# Side-chain replacements in a nanobody against a GIY-YIG domain protein

The target is a GIY-YIG domain-containing protein from Bacillota, and the sequence used may represent a single domain of it. The modelled binding site spans β-strands, neighbouring loops and one face of a helix.

Target sequence: MRYEEKIKIAKESGITIPEGILNKNIVGIYEFFKIKGNEEFCFYIGKSTDIVYRLLGSSSGHIYMYINNNFSKTVPLKIKEYRDDGYDIKVKIIEVDYSDNSFSKAAHRLALVELQEIVKYQEMGQCQFQVPEGVGTNEEKFWTENYKKE

Starting nanobody (VHH, 123 residues): QLQLQESGPGLVKPSETLSLTCTVSGGSVSSGYYSSGWIRQPPGKGLEWIGHIYAFGSARYNPSLENRVTISVDTSKNQFSLKLSSVTAADTAVYYCARRSNYYDDGEPSLYRGQGTLVTVSS

Here is the predicted structure of the unmutated complex.
């Protein structure tokens, strides 16, 4: 299935994707929103060096998995749950400058933008279930027992 | 609304540094949703990109100018600036500050541009 067909099927399934994303390779941040009326609620943020592949790729693309009825991963499952509950889905993208003379600087810039966006939406009460890479259930248990506030 | 206003001297002597400031209103200069930059138009010629900077990234410059140009941000004043060193008469142009969205929402990213300021390089 070609990317243009996947975008068309996604739109027919209540998932809005920004126009013009197939014109170039986009390095950056993708943000998923559930939509009801005029309200937008961010529920997932991720980063990729190939946004189109991360959204629509045949093996693990978030949107492609949903339109192909594969809910074995968190994001396609969340899309299904919200769609079943009458929400439309919207994707927004932030392009990040990946050009640099240092791979470490470019990679950290991409990670920094993702983290800043996650924290921004969490301060608004959104995007609540994401944790940094490498954080597991032991860290959450420790936090729950010692630092959790009402 | 996002608004951009250029400021700086309209006359610069040859070999000196051209220095311009762009004041941003209706938005933050440090927003991760925009890159900030400069373009110019020499008399009777087309627009020429000078360079831009992302809120969280490095500056990028036109290769023909990169040895003489610096773009910087002052978050405390909500401004970004252009310095172009060792100017000649060829640097006479209308200079525009610009901000381009790097945020894809519904349609194509927006470009915002100031009114422009003429800088003449003359003895």
């Amino acid at each position: 299935m070609r990317y243009e067909e996947k975008i068309k099927i996604a739109k027919e399934s209540g998932i809005t994707i920004p126009e013009g994303i197939l014109n170039k390779n986009i390095v950056g941040i993708y943000e998923f929103f559930k939509i009801k009326g005029n309200e937008e609620f961010c529920f997932y943020i991720g980063k990729s060096t190939d946004i189109v592949y991360r959204l629509l790729g045949s093996s693990s693309g978030h949107i492609y998995m949903y339109i192909n009825n594969n809910f074995s991963k968190t994001v396609p499952l969340k899309i299904k749950e919200y769609r079943d509950d009458g929400y439309d889905i919207k994707v927004k993208i932030i392009e990040v400058d990946y050009s640099d003379n240092s791979f470490s600087k470019a990679a950290h810039r991409l990670a920094l933008v993702e983290l800043q966006e996650i924290v921004k939406y969490q301060e608004m009460g959104q995007c609540q279930f994401q944790v940094p890479e490498g954080v597991g259930t032991n860290e959450e248990k420790f936090w729950t027992e010692n630092y959790k506030k009402e | 609304q996002l608004q951009l206003q250029e400021s700086g001297p309209g006359l610069v002597k040859p070999s000196e540094t051209l220095s311009l400031t762009c004041t941003v209103s209706g938005g933050s200069v440090s927003s991760g949703y925009y890159s900030s930059g400069w373009i110019r138009q020499p008399p009777g010629k087309g627009l020429e990109w000078i360079g831009h900077i992302y809120a969280f990234g490095s500056a990028r410059y036109n290769p023909s100018l990169e040895n003489r140009v610096t773009i910087s941000v002052d978050t405390s004043k909500n401004q970004f600036s252009l310095k172009l060193s060792s100017v000649t008469a060829a640097d006479t142009a209308v200079y525009y500050c610009a901000r381009r969205s790097n945020y894809y929402d519904d349609g194509e990213p927006s470009l915002y541009r100031g009114q422009g300021t003429l800088v003449t390089v003359s003895s």

All binding outcomes derive from computed interfaces, so neither they nor the structures are measured. Numbering is sequential along each chain and follows no antibody scheme.

In the starting design, CDR3 residues Asn102 and Tyr104 form main-chain hydrogen bonds with target Glu95 and Ile93. Binder Tyr103 lies against the same strand, while Asp105 and Asp106 pair with its lysines. Tyr33 in CDR1 and Phe56 in CDR2 meet the target helix. Each candidate is made from the best design so far and compared with it.

## CDR3 at the target strand and adjoining loop

Candidate 1 combines Y104V and D106W in CDR3, and predicted binding is reduced. Binder Tyr104 originally rests against target Pro18, Ile26 and Ile93 and hydrogen-bonds to Lys24, while binder Asp106 forms a salt bridge with target Lys90. Valine has less reach and tryptophan has no charge, so both interactions may suffer, although the variant cannot be placed reliably.

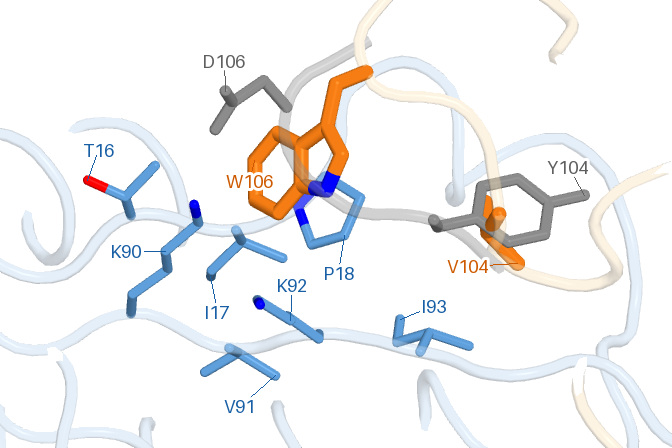
Y104V and D106W near target Pro18, Lys90 and Ile93, with old side chains in gray, new ones in orange and target residues in blue. Only one of the repeated predictions is pictured each time, with dashes for its possible hydrogen bonds; the discussion ignores those that don't recur across predictions.

Candidate 2, with Y104R and D105K, scores below the starting design. Binder Asp105 ordinarily forms salt bridges with target Lys90 and Lys92, which a lysine would probably repel. Arginine at 104 also brings a charge to a largely nonpolar patch. No dependable pose is available to check either explanation.

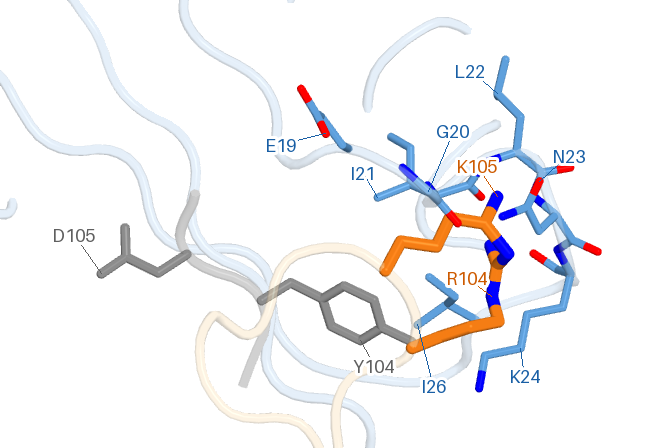
Y104R and D105K, overlaid on the earlier pose, with target Glu19, Ile21, Lys24 and Ile26.

Candidate 3 pairs A59T in CDR2 with D106S in CDR3 and is a better predicted binder. Position 59 makes no persistent target contact with either side chain. Ser106 gives up the salt bridge to target Lys90 but gains a main-chain hydrogen bond with target Glu19. Elsewhere, binder Phe56 gains contact with target Leu112, and binder Asp105 comes near the like-charged target Glu40. A small adjustment of the pose may account for the gain, but neither replacement is isolated. Both are carried forward.

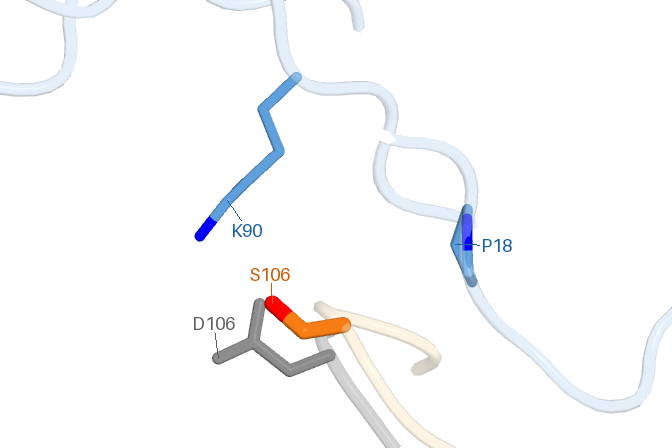
D106S beside target Pro18 and Lys90.

Candidate 4 introduces Y103R and Y104M, which together are expected to reduce affinity greatly. In the best design so far, Tyr103 lies on target Lys92 and Ile94 and hydrogen-bonds to Glu31. Binder Tyr104 now also touches target Ile21 and hydrogen-bonds to Glu95. The variant's placement is uncertain, but flexible side chains plausibly substitute poorly for flat rings with polar tips.

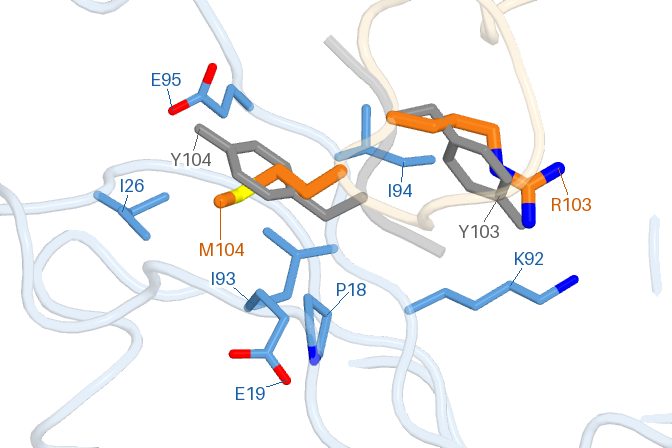
Y103R and Y104M with target Pro18, Ile26 and Lys92 through Glu95.

Candidate 5 carries Y54F, N102K and D105Y, and scores far below the best design so far. Beforehand, Tyr54 in CDR2 contacts target Asp97, binder Asn102 bonds to the backbone of target Glu95, and binder Asp105 pairs with target Lys90 and Lys92. Adding a lysine and removing an acid may make CDR3 too positive for this strand, though no trustworthy pose emerges to separate the effects.

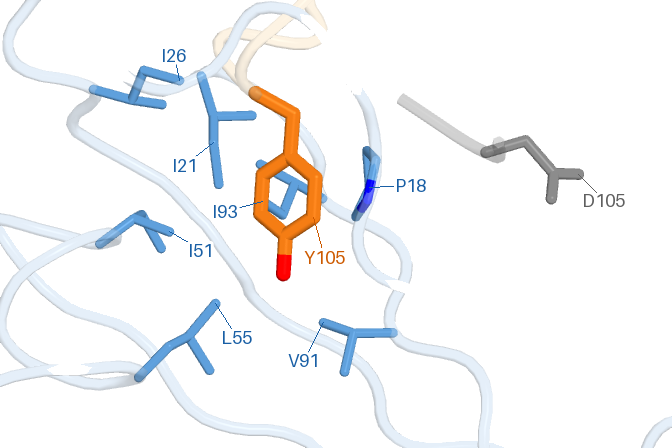
D105Y, superposed on the earlier pose, with target Pro18, Ile21, Val91 and Ile93.

In candidate 6, Y104F and S106Y are predicted to be very harmful. Phenylalanine keeps the ring at 104 but lacks the hydroxyl that can bond to target Lys24 and Glu95. Tyrosine adds bulk at 106, where the binder backbone meets target Glu19. Either change could disturb the loop, whose new contacts remain unresolved.

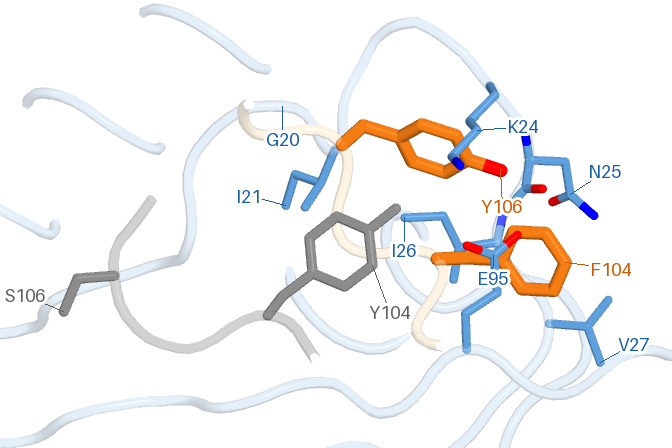
Y104F and S106Y, laid onto the earlier pose, near target Ile21, Lys24, Ile26 and Glu95.

Candidate 7 combines Y103D with Y104F and is a much poorer predicted binder. Besides the loss of the hydroxyl at 104, aspartate removes the ring covering target Lys92 and Ile94 and would place an acid near target Glu31. Lost packing and charge repulsion are reasonable inferences, as the model settles on no clear binding mode.

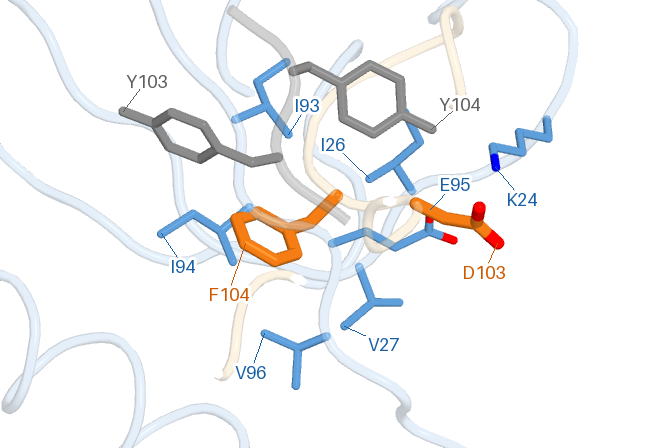
Y103D and Y104F on the earlier pose, with target Lys24, Ile26, Ile93 and Ile94.

Candidate 8 makes the replacements N102S, Y103L and Y104F, and predicted binding is reduced. Ser102 keeps the main-chain pairing with target Glu95 but loses asparagine's additional bond to that backbone. Leu103 only grazes target Lys92, Ile93 and Ile94, and the bond to target Glu31 disappears. Phe104 preserves the nonpolar contacts and backbone pairing, yet loses the bonds to target Lys24 and Glu95. A new salt bridge from binder Arg60 to target Asp97 apparently does not compensate, suggesting that strand pairing needs support from the side chains.

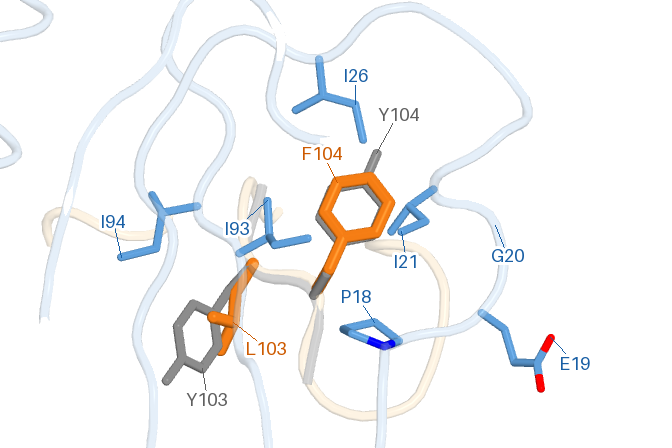
Y103L and Y104F against target Pro18, Ile21, Ile26, Ile93 and Ile94.

With N102S and Y104I, candidate 9 scores far below the best design so far. Serine shortens the side chain beside target Glu95. Isoleucine remains hydrophobic, but its branched shape probably cannot reproduce the fit of a ring among target Pro18, Ile21, Ile26 and Ile93. The resulting complex is too uncertain to interpret.

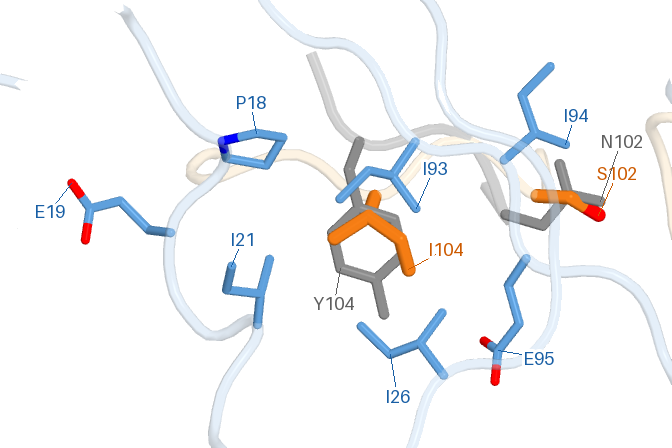
N102S and Y104I near target Pro18, Ile26, Ile93 and Glu95.

## CDR1 and CDR2 at the helix, CDR3 along the strand

Candidate 10 joins Y33R in CDR1 to Y104F, and predicted binding is sharply reduced. Binder Tyr33 normally links strand and helix, touching target Ile94 and Glu117 and hydrogen-bonding to Glu117 and Lys120. Arginine might suit the glutamate but would also approach the lysine. With no reliable pose, its effect cannot be separated from the loss of the hydroxyl at 104.

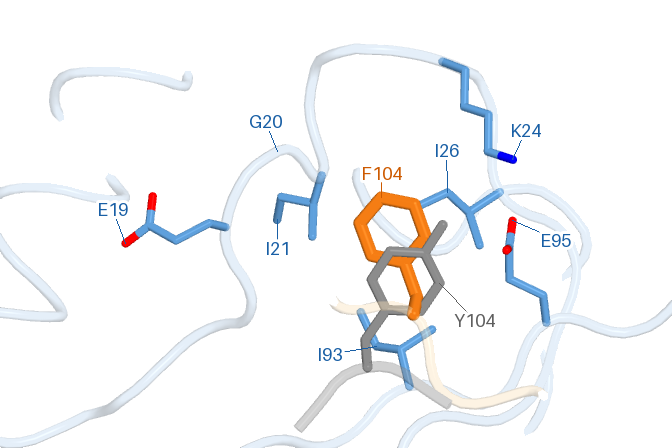
Y104F among target Ile21, Lys24, Ile26, Ile93 and Glu95.

Candidate 11 contains Y103R, S106P and G107N, a set expected to reduce affinity substantially. Arginine would put positive charge beside target Lys92 in place of a ring. Proline constrains the backbone that bonds to target Glu19, and asparagine replaces a flexible glycine that only brushes target Pro18 and Glu19. Although Tyr104 is retained, the nanobody finds no well-defined position.

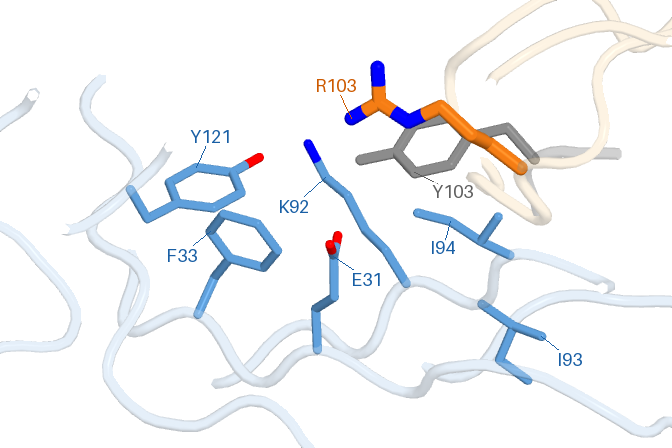
Y103R with target Glu31, Phe33, Lys92, Ile94 and Tyr121.

Candidate 12, bearing F56M, Y104L and S106D, is a far poorer predicted binder. It removes the Phe56 ring from target Arg109, Leu112 and Val113, and the Tyr104 ring from the patch around target Ile26. Its own contacts cannot be assigned. Because aspartate at 106 is accommodated in the starting design, the aromatic losses are the likelier cause.

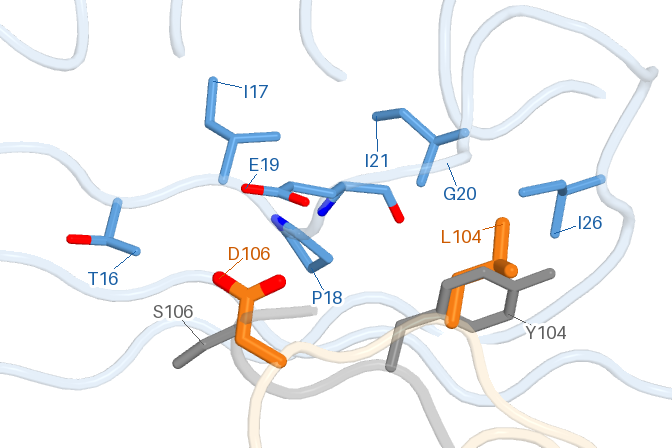
Y104L and S106D, overlaid on the earlier pose, near target Pro18, Glu19, Ile21 and Ile26.

In candidate 13, Y103D and E108D greatly reduce predicted binding. Aspartate at 103 again sacrifices ring packing and may repel target Glu31. The change at 108 keeps the charge but shortens a CDR3 side chain that touches target Gly20. The first replacement is chemically more drastic, although the poorly defined complex cannot establish its share.

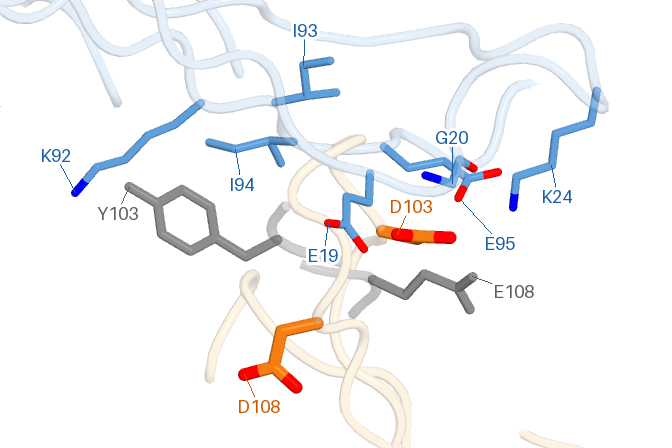
Y103D and E108D, superposed on the earlier pose, with target Gly20, Lys24, Lys92 and Ile94.

Candidate 14 introduces G32I and D105V, and predicted binding is improved. Gly32 in CDR1 has no lasting target contact, whereas Ile32 rests against target Glu117. Val105 forfeits the salt bridges to target Lys90 and Lys92, but stays against Lys92 and removes an acid from the vicinity of target Glu40. Nearby, binder Ser106 trades its main-chain pairing with target Glu19 for another hydrogen bond to that residue, which the backbone of binder Gly107 also engages. Binder Asn102 loses its additional bond to target Glu95, and binder Tyr104 loses contact with target Ile21. Added packing and reduced repulsion may outweigh these losses. Both replacements are kept.

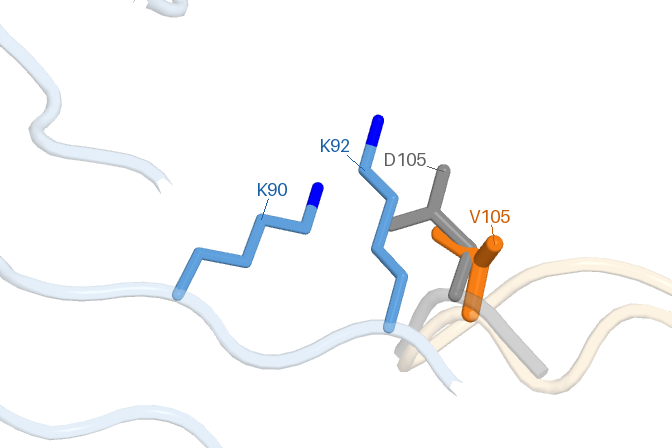
D105V beside target Lys90 and Lys92.

Candidate 15 combines Y103K, Y104S and S106Y, and scores far below the new best design so far. Lysine would sit beside target Lys92, serine is too small to span target Pro18, Ile26 and Ile93, and tyrosine replaces a serine bonded to target Glu19. Losing the adjacent rings probably explains much of the decline, though no credible pose is obtained.

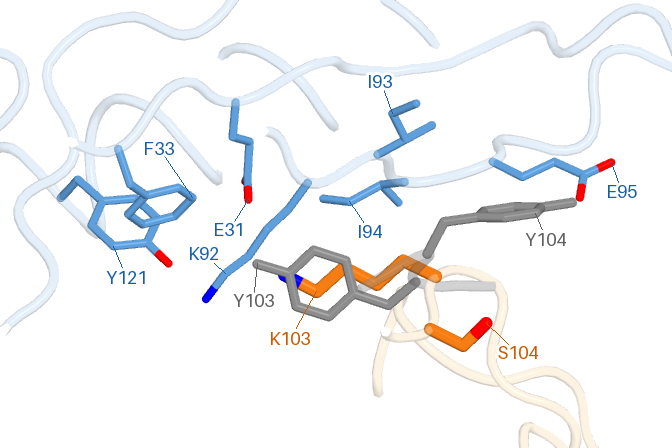
Y103K and Y104S, laid onto the earlier pose, with target Glu31 and Lys92 through Glu95.

Candidate 16 carries F56L, N102L and S106D, which together are expected to enhance affinity. Leu56 retains contact with target Arg109 and Leu112 but not Val113. Leu102 preserves both packing and main-chain pairing with target Glu95, neither of which requires a polar side chain. Asp106 restores the salt bridge to target Lys90 while pairing through its backbone with target Glu19.

Elsewhere, binder Arg100 and Glu108 gain salt bridges to target Glu95 and Lys24, respectively. Binder Tyr104 regains target Ile21, and binder Gly107 loses its bond to target Glu19. Better charge pairing may underlie the gain, which cannot be assigned to one replacement. All three are carried forward.

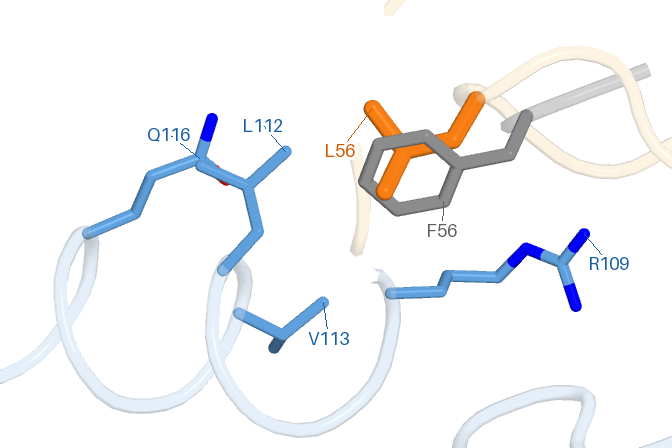
F56L against target Arg109, Leu112, Val113 and Gln116.

Candidate 17 pairs Y33L with Y103T and is a much poorer predicted binder. Leu33 still touches target Ile94 but loses the hydrogen bonds to target Glu117 and Lys120. Thr103 makes only glancing contact with target Ile93 and Ile94 and no longer reaches Glu31. Binder Tyr104 also loses its bond to target Glu95. The smaller side chains appear unable to combine packing with polar reach as tyrosine does.

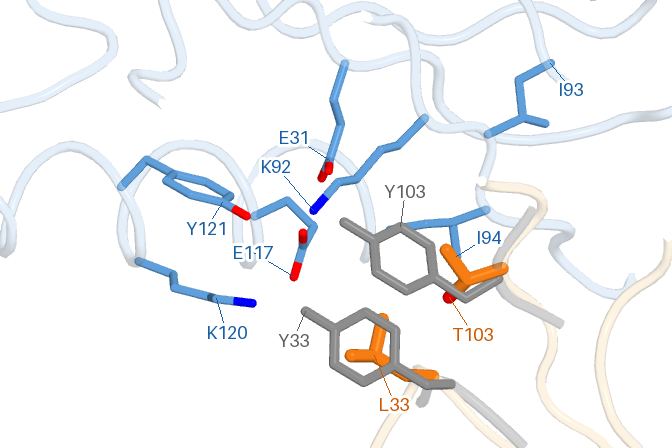
Y33L and Y103T with target Glu31, Ile94, Glu117 and Lys120.

## The complete interface

Candidate 16 is the best design overall, with a confidently modelled interface and predicted binding far above that of the start. It differs from the start by G32I, F56L, A59T, N102L and D105V, with position 106 back at aspartate.

Final sequence: QLQLQESGPGLVKPSETLSLTCTVSGGSVSSIYYSSGWIRQPPGKGLEWIGHIYALGSTRYNPSLENRVTISVDTSKNQFSLKLSSVTAADTAVYYCARRSLYYVDGEPSLYRGQGTLVTVSS

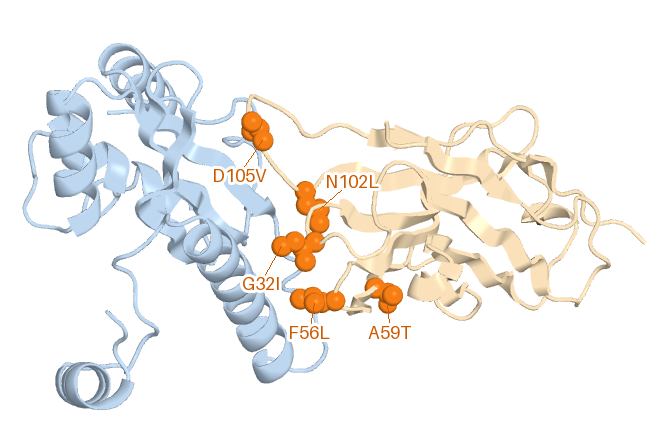
The final complex, with the target in pale blue, the binder in pale orange and side chains that differ from the start as orange spheres.

The predictions favor a CDR3 whose backbone pairs with target Ile93 and Glu95, supported by tyrosines at binder positions 33, 103 and 104. Each lays its ring on nonpolar surface and reaches polar partners on the target: Glu117 and Lys120 for Tyr33, Glu31 for Tyr103, and Lys24 and Glu95 for Tyr104. Every candidate replacing one of these tyrosines is a poorer predicted binder, although each also contains other replacements.

Around this core, the favored combinations place aliphatic side chains at binder positions 32 and 56 against the helix, and at 102 and 105 along the strand. Binder Arg100, Asp106 and Glu108 complement target Glu95, Lys90 and Lys24, and serine is also accommodated at 106. The predictions argue against combinations that shrink the core tyrosines, remove their hydroxyls or replace them with charged residues, and against those placing lysine at 102, lysine or tyrosine at 105, or an aromatic residue or proline at 106.